Interviewer: The target is a BrnT family toxin from Pseudomonadota: MDYIKKKEFEWDEDKNSKCKKLRGFQFKDITNAFLDPHRCITPDTRHDYGEERFELLAKHDEILFVVIYTFREEAIRIISARKANEREKKRYKNHAHYG

The starting nanobody, numbered sequentially, is: QVQLVESGGGLVQAGGSLRLSCAASGFIDRFATFHWYRQAPGKEREWVAAIQYGGGNTHYADSVKGRFTISRDNAKNTVYLQMNSLKPEDTAVYYCNVNLLREIAGDHSYWGQGTQVTVSA

Modelled complex:
């Protein structure tokens, strides 16, 4: 019996392609941000999405990212990702210092 | 509630090896991440390695890459740090930490009490 390799992460490929074109990275390139011990997570309540969504503020390779995500049964679904702005960098530094 | 207990520390000569264990009690979901930190006397706590519990993705500090390996045994709720080619500068108290990625409102980070590693010249 062949092992079925479980996906840790999933995403909409159209959104991933737009992120690559507009921002210069793919979602697969920043999944290690979820391993950042100093990450900040807050609920994303901007809309009624019909599911709970979350904002991850976390580093990958010393670059700070903002990642919108949700949980699926066996995977984390990445909804969007971008580099953090200066206000978000300050929030991350303050959290890591106290947190 | 999660409790972590580290073990496997000790005295070893430079060039030697040790394996640290971090046994977790309580429920650990697949999205949790485990981390090893270390703190030498008079120095700030330093991040060492991380593993995603369900998927096994790993990440290492540059100072330990190629020498240390983090791994897990989900059946035992245990995370390991295999430390090879040890140097005197690896001397520290080593701490295990878990982050519960799904836990937003309550406590989402738990620490062990640490285990001493001493590497003699």
């Amino acid at each position: 019996m062949d092992y079925i390799k479980k996906k840790e992460f999933e995403w909409d490929e159209d959104k991933n392609s737009k992120c690559k074109k507009l921002r210069g990275f793919q979602f697969k390139d920043i999944t290690n941000a979820f391993l950042d011990p100093h990450r900040c997570i807050t609920p994303d309540t901007r809309h009624d999405y019909g599911e709970e969504r979350f904002e991850l503020l976390a580093k990958h390779d010393e670059i700070l990212f903002v990642v919108i995500y949700t949980f699926r049964e066996e995977a984390i679904r990445i909804i969007s990702a971008r580099k953090a702005n200066e206000r978000e960098k300050k929030r991350y530094k303050n959290h890591a210092h106290y947190g | 509630q999660v409790q972590l207990v580290e073990s496997g520390g000790g005295l070893v000569q430079a060039g030697g090896s040790l394996r640290l264990s971090c046994a977790a009690s309580g429920f650990i979901d697949r999205f949790a991440t485990f981390h090893w930190y270390r703190q030498a006397p008079g120095k700030e706590r330093e991040w060492v390695a991380a593993i995603q519990y369900g998927g096994g993705n790993t990440h290492y500090a540059d100072s330990v890459k190629g020498r240390f390996t983090i791994s897990r045994d989900n059946a035992k709720n245990t995370v390991y740090l295999q430390m090879n080619s040890l140097k005197p500068e690896d001397t520290a108290v080593y701490y295990c930490n878990v982050n519960l990625l799904r836990e937003i409102a309550g406590d989402h980070s738990y620490w062990g009490q640490g285990t001493q590693v001493t590497v003699s010249a």

Designer: All structures and binding changes here are predictions, not measurements.

Interviewer: True or false: with Gln52Ser, the binder is no longer predicted to bind as well as the starting sequence.

Designer: False; it binds better in the model and becomes the parent sequence. Either CDR2 side chain hydrogen-bonds to target Glu8, but serine may let the loop settle closer: binder Gly54 adds a backbone bond to Glu8, and binder Asn57 bonds to target Thr31.

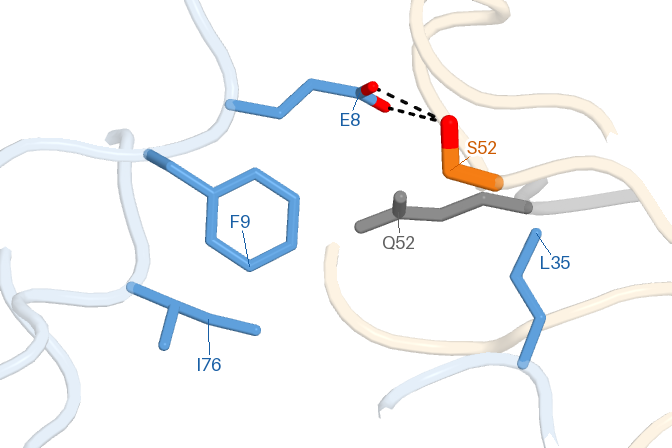
Gln52Ser near target Glu8 and Leu35, with the old side chain gray, the new orange and target residues blue. In every panel, a dashed line is a polar contact in that particular model; the text counts only contacts that most of the models share.

Interviewer: Tell me plainly whether Ser52Gln, Gly56Ser and Ile104Thr together help or harm predicted binding.

Designer: They harm it. Binder Gln52, Gly54 and Gly55 make no bonds to target Glu8, though the new Ser56 does. In CDR3, threonine keeps isoleucine's contacts with target Ile41, Pro43 and Phe54. The reversion is a plausible culprit, but isn't isolated.

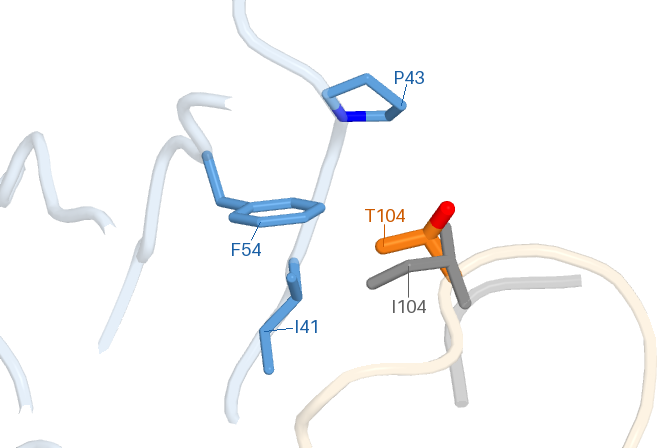
Ile104Thr beside target Ile41, Pro43 and Phe54.

Interviewer: Would you expect Arg30Glu, Leu100Phe and Arg102Lys to help engagement?

Designer: No, predicted engagement seems unaffected, so the parent sequence stays. Binder position 30 loses its packing against target Glu74, position 100 still only grazes target Arg39, and lysine, also long and positive, rests on target Phe71 as arginine does.

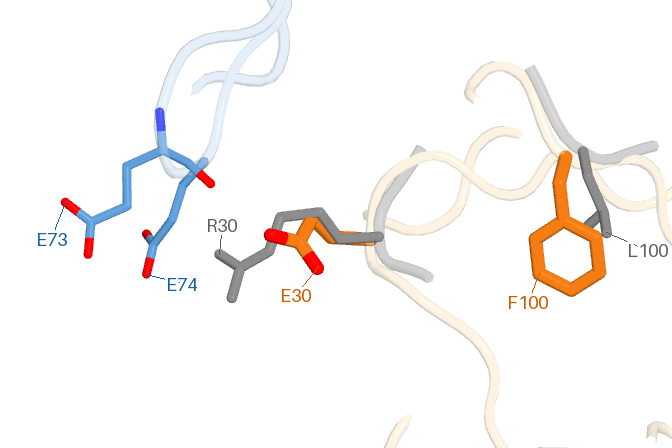
Arg30Glu and Leu100Phe, with target Glu73 and Glu74.

Interviewer: Claim: the Ile51Phe variant and the parent sequence should bind about equally. True or false?

Designer: False; the variant is predicted to bind worse. Neither side chain has much target contact, yet binder Gly54, Gly55 and Gly56 all lose their backbone bonds to target Glu8. The bulkier ring may reshape CDR2.

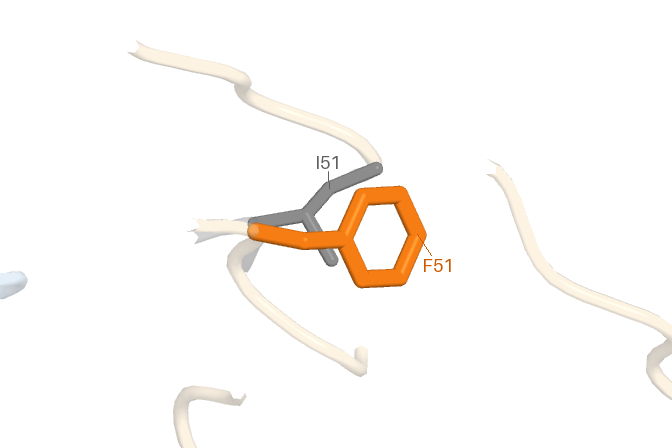
Ile51Phe, with no target residue close enough to draw.

Interviewer: True or false: Ser52Tyr, Leu101Phe and Arg102Gly leave predicted binding weaker.

Designer: True, far weaker, with no reliable pose to inspect. They replace the serine that bonds to target Glu8 and two CDR3 residues lying against target Phe71. I can't separate their effects.

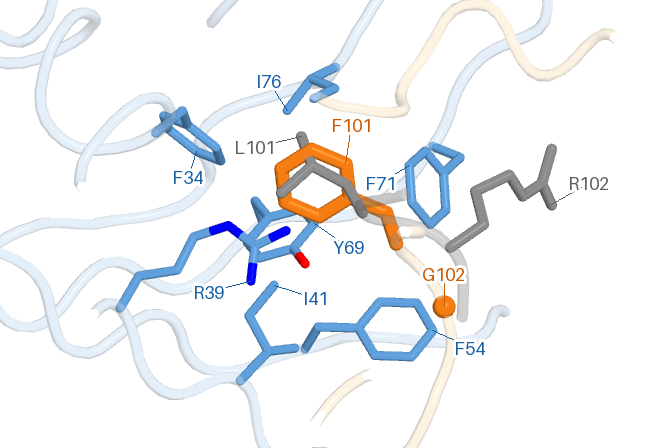
Leu101Phe and Arg102Gly near target Phe34, Phe54 and Phe71.

Interviewer: Do Ala50Leu, Arg102Gly and His108Lys help or harm in the model?

Designer: They harm it greatly, again leaving the pose uncertain. In the parent sequence, Ala50 touches target Leu35, Arg102 meets target Phe71, and His108 is peripheral. Both poorly placed variants share Arg102Gly, which is suggestive but not proof.

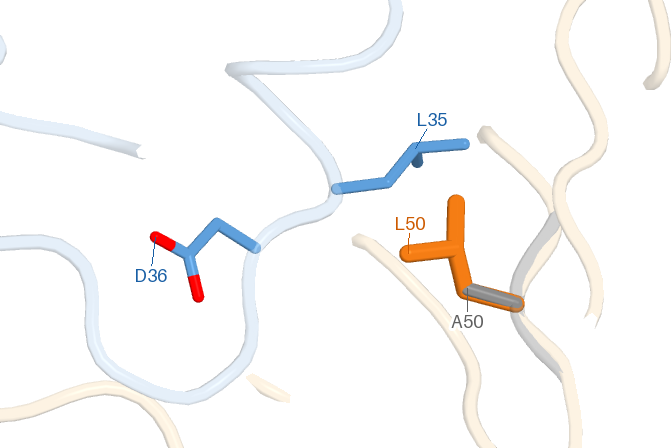
Ala50Leu near target Leu35 and Asp36, with the variant laid onto the earlier design's pose.

Interviewer: Would you expect Ala50Ser to help?

Designer: No, it should hinder engagement. Serine still contacts target Leu35, but a hydroxyl probably suits that greasy neighbor less than alanine's methyl does. Binder Asn99 also loses its hydrogen bond to target Arg39.

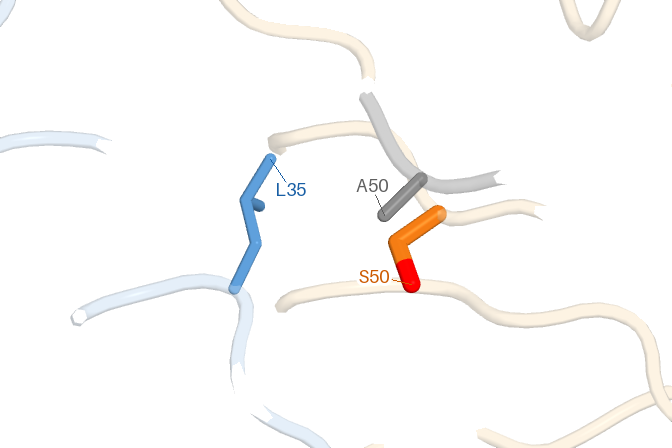
Ala50Ser beside target Leu35.

Interviewer: Claim: His35Tyr, Tyr53Gly and Asn57Leu leave predicted binding about equal. True or false?

Designer: False; it is far better, and this becomes the parent sequence. In CDR1, histidine only brushes target Leu35, whereas tyrosine bonds to the backbone of target Leu35 and Asp36 and packs against Leu35 and Pro37. Binder Leu57 trades a hydrogen bond to target Thr31 for nonpolar contact with Phe9, Thr31 and Leu35. Binder position 53 remains marginal. Covering target Leu35 better may explain the gain, but no single mutation can take credit.

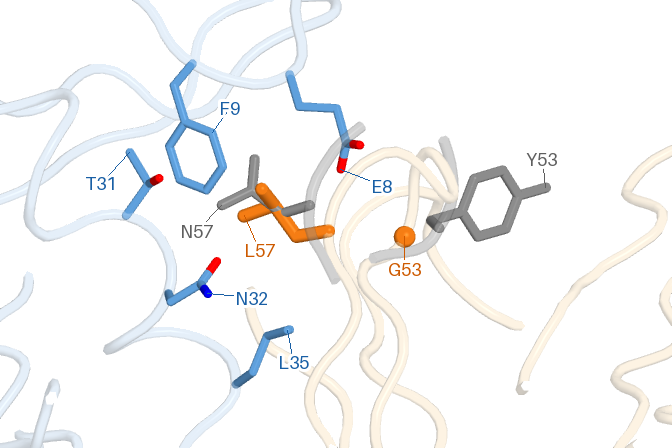
Asn57Leu and Tyr53Gly near target Glu8, Phe9, Thr31 and Leu35.

Interviewer: True or false: with Arg102Tyr, modelled binding falls below that of the parent sequence.

Designer: True. The binder's arginine now both lies against target Phe71 and forms a salt bridge with target Glu52. Tyrosine keeps only the packing, suggesting that the charge matters.

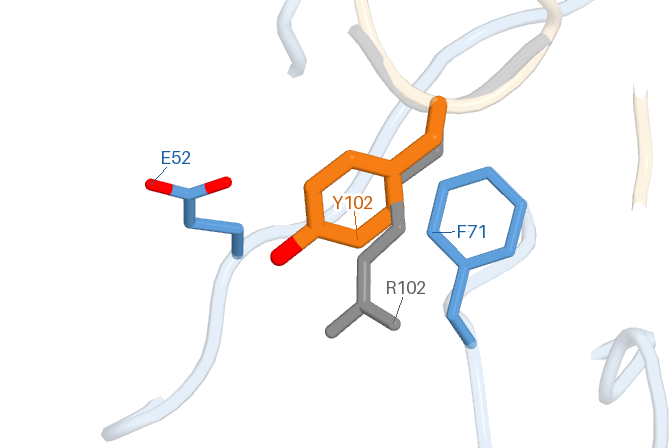
Arg102Tyr beside target Glu52 and Phe71.

Interviewer: Plainly, does Arg102Gly alone help or harm?

Designer: It harms predicted binding. Glycine gives up the salt bridge and hardly reaches target Phe71. Binder Ile104 also loses contact with target Ile41 and Phe54, perhaps because the loop loosens.

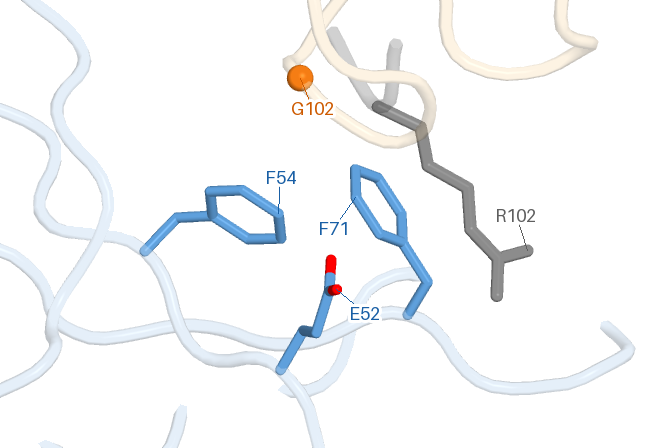
Arg102Gly near target Glu52, Phe54 and Phe71.

Interviewer: Would you expect Arg30Tyr to help?

Designer: No, modelled engagement is about the same, so it isn't kept. Both side chains lean on target Glu74, and this CDR1 position apparently doesn't need a positive charge.

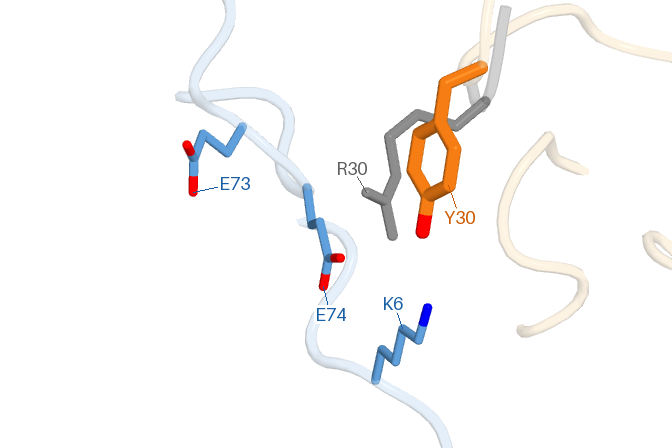
Arg30Tyr near target Lys6, Glu73 and Glu74.

Interviewer: Claim: the Glu103Arg variant should bind about as well as the parent sequence. True or false?

Designer: False; it is predicted to bind better and becomes the parent sequence. Glutamate has no consistent target contact, while arginine packs against target Ile41 and Phe54, taking over from binder Ile104. Binder Arg102 also reaches Phe54. That packing seems to outweigh the like charge of nearby target Arg39.

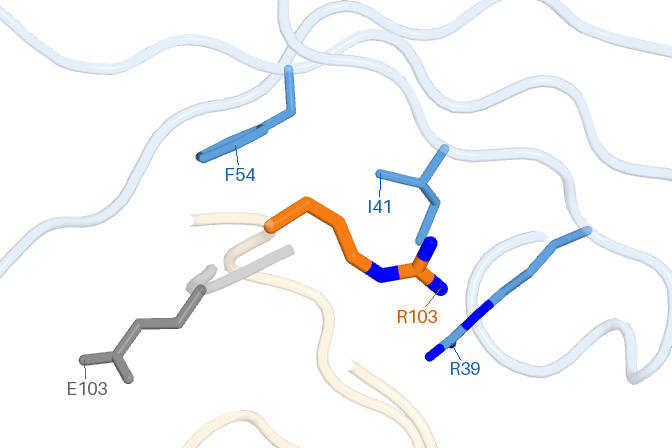
Glu103Arg near target Arg39, Ile41 and Phe54, with the old binder laid onto the new pose.

Interviewer: True or false: Leu101Tyr weakens predicted binding.

Designer: True, greatly. The binder's leucine nestles among target Phe34, Arg39, Tyr69 and Phe71, with a backbone bond to Tyr69. Tyrosine finds new contacts, including a bond to target Phe34's backbone, but loses Tyr69. Binder Thr33, Tyr35 and Asn99 each lose a hydrogen bond too, so the ring probably displaces its neighbors.

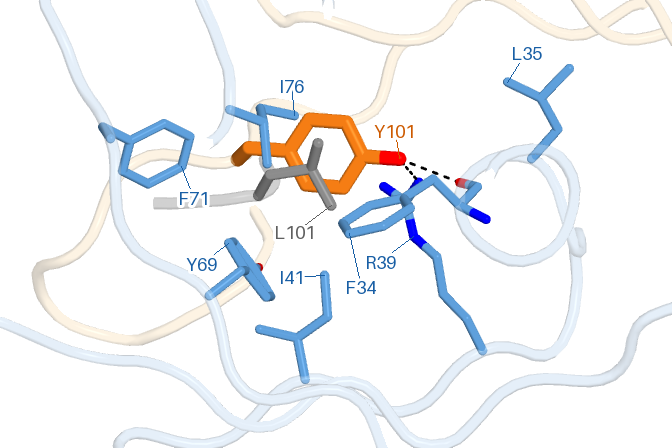
Leu101Tyr among target Phe34, Arg39, Tyr69 and Phe71.

Interviewer: Tell me whether Asn99Met helps or harms.

Designer: It badly harms predicted binding. This CDR3 asparagine holds target Arg39 through both backbone and side chain. Methionine keeps the backbone bond but replaces the other with packing, likely a poor exchange beside a charged group. Binder Leu101 also loses its bond to target Tyr69.

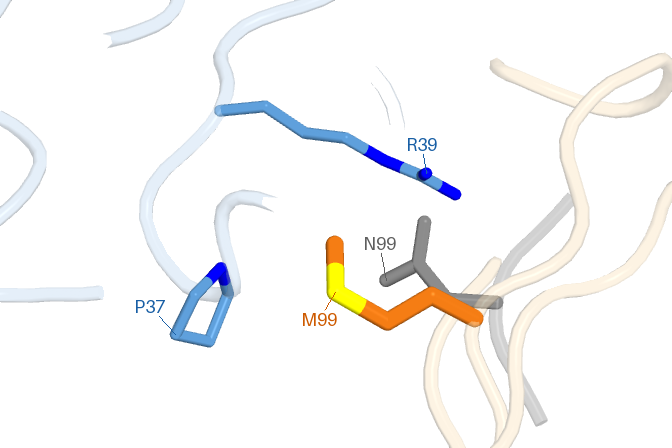
Asn99Met beside target Pro37 and Arg39.

Interviewer: Would you expect Arg30Tyr, Arg102Thr and Ile104Val together to help?

Designer: No, they should severely hinder engagement. Binder position 30 loses a bond to target Glu73's backbone. Thr102 keeps target Phe71 but loses Glu52 and Phe54, and binder Asn99 releases target Arg39. Valine's new contacts with target Thr42 and Pro43 don't compensate. I suspect Arg102Thr, though this trial doesn't isolate it.

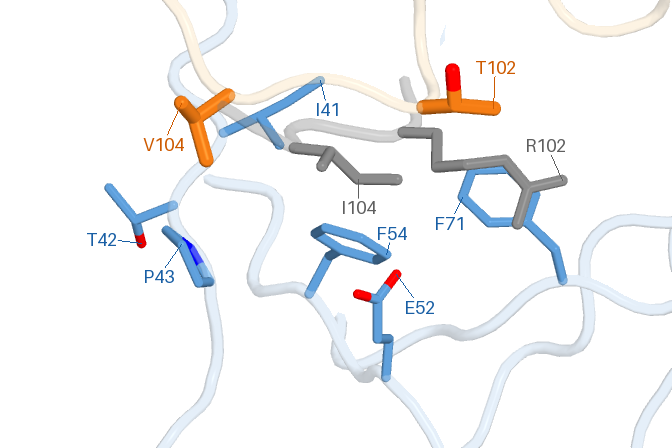
Arg102Thr and Ile104Val near target Pro43, Glu52, Phe54 and Phe71.

Interviewer: Claim: on this parent sequence, Arg102Gly leaves predicted binding about equal. True or false?

Designer: False; it is far worse. The salt bridge to target Glu52 and packing against Phe54 and Phe71 disappear, as do hydrogen bonds from binder Arg30, Thr33 and Tyr35. The penalty exceeds the earlier one, perhaps because the arginine now also covers Phe54.

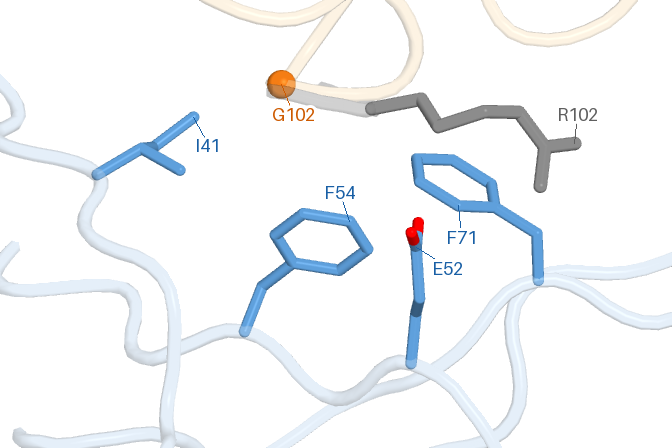
Arg102Gly near target Ile41, Glu52, Phe54 and Phe71.

Interviewer: Which design comes out best?

Designer: The one carrying His35Tyr, Gln52Ser, Tyr53Gly, Asn57Leu and Glu103Arg, with a confidently modelled interface and far better predicted binding than the start: QVQLVESGGGLVQAGGSLRLSCAASGFIDRFATFYWYRQAPGKEREWVAAISGGGGLTHYADSVKGRFTISRDNAKNTVYLQMNSLKPEDTAVYYCNVNLLRRIAGDHSYWGQGTQVTVSA

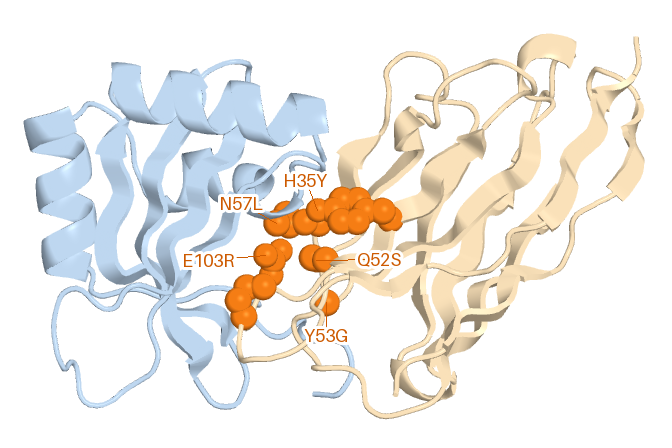
The final complex, with the target pale blue, the binder pale orange and side chains differing from the start as orange spheres.

Interviewer: What does this target want from a binder?

Designer: The predictions favor a compact CDR2, with Ser52 and the backbone of glycines 54 to 56 bonding to target Glu8. They favor binder Tyr35, Ala50 and Leu57 around target Leu35, and polar partners for target Arg39, notably binder Asn99. Target Phe71 is covered by binder Phe31, Leu101 and Arg102. Binder position 102 suits a long, positive side chain that reaches target Glu52, and Arg103 covers target Ile41 and Phe54. Binder position 30 appears tolerant. The predictions argue against aromatic bulk at binder positions 51 and 101, a hydroxyl at 50, a nonpolar replacement at 99, and a short or uncharged residue at 102.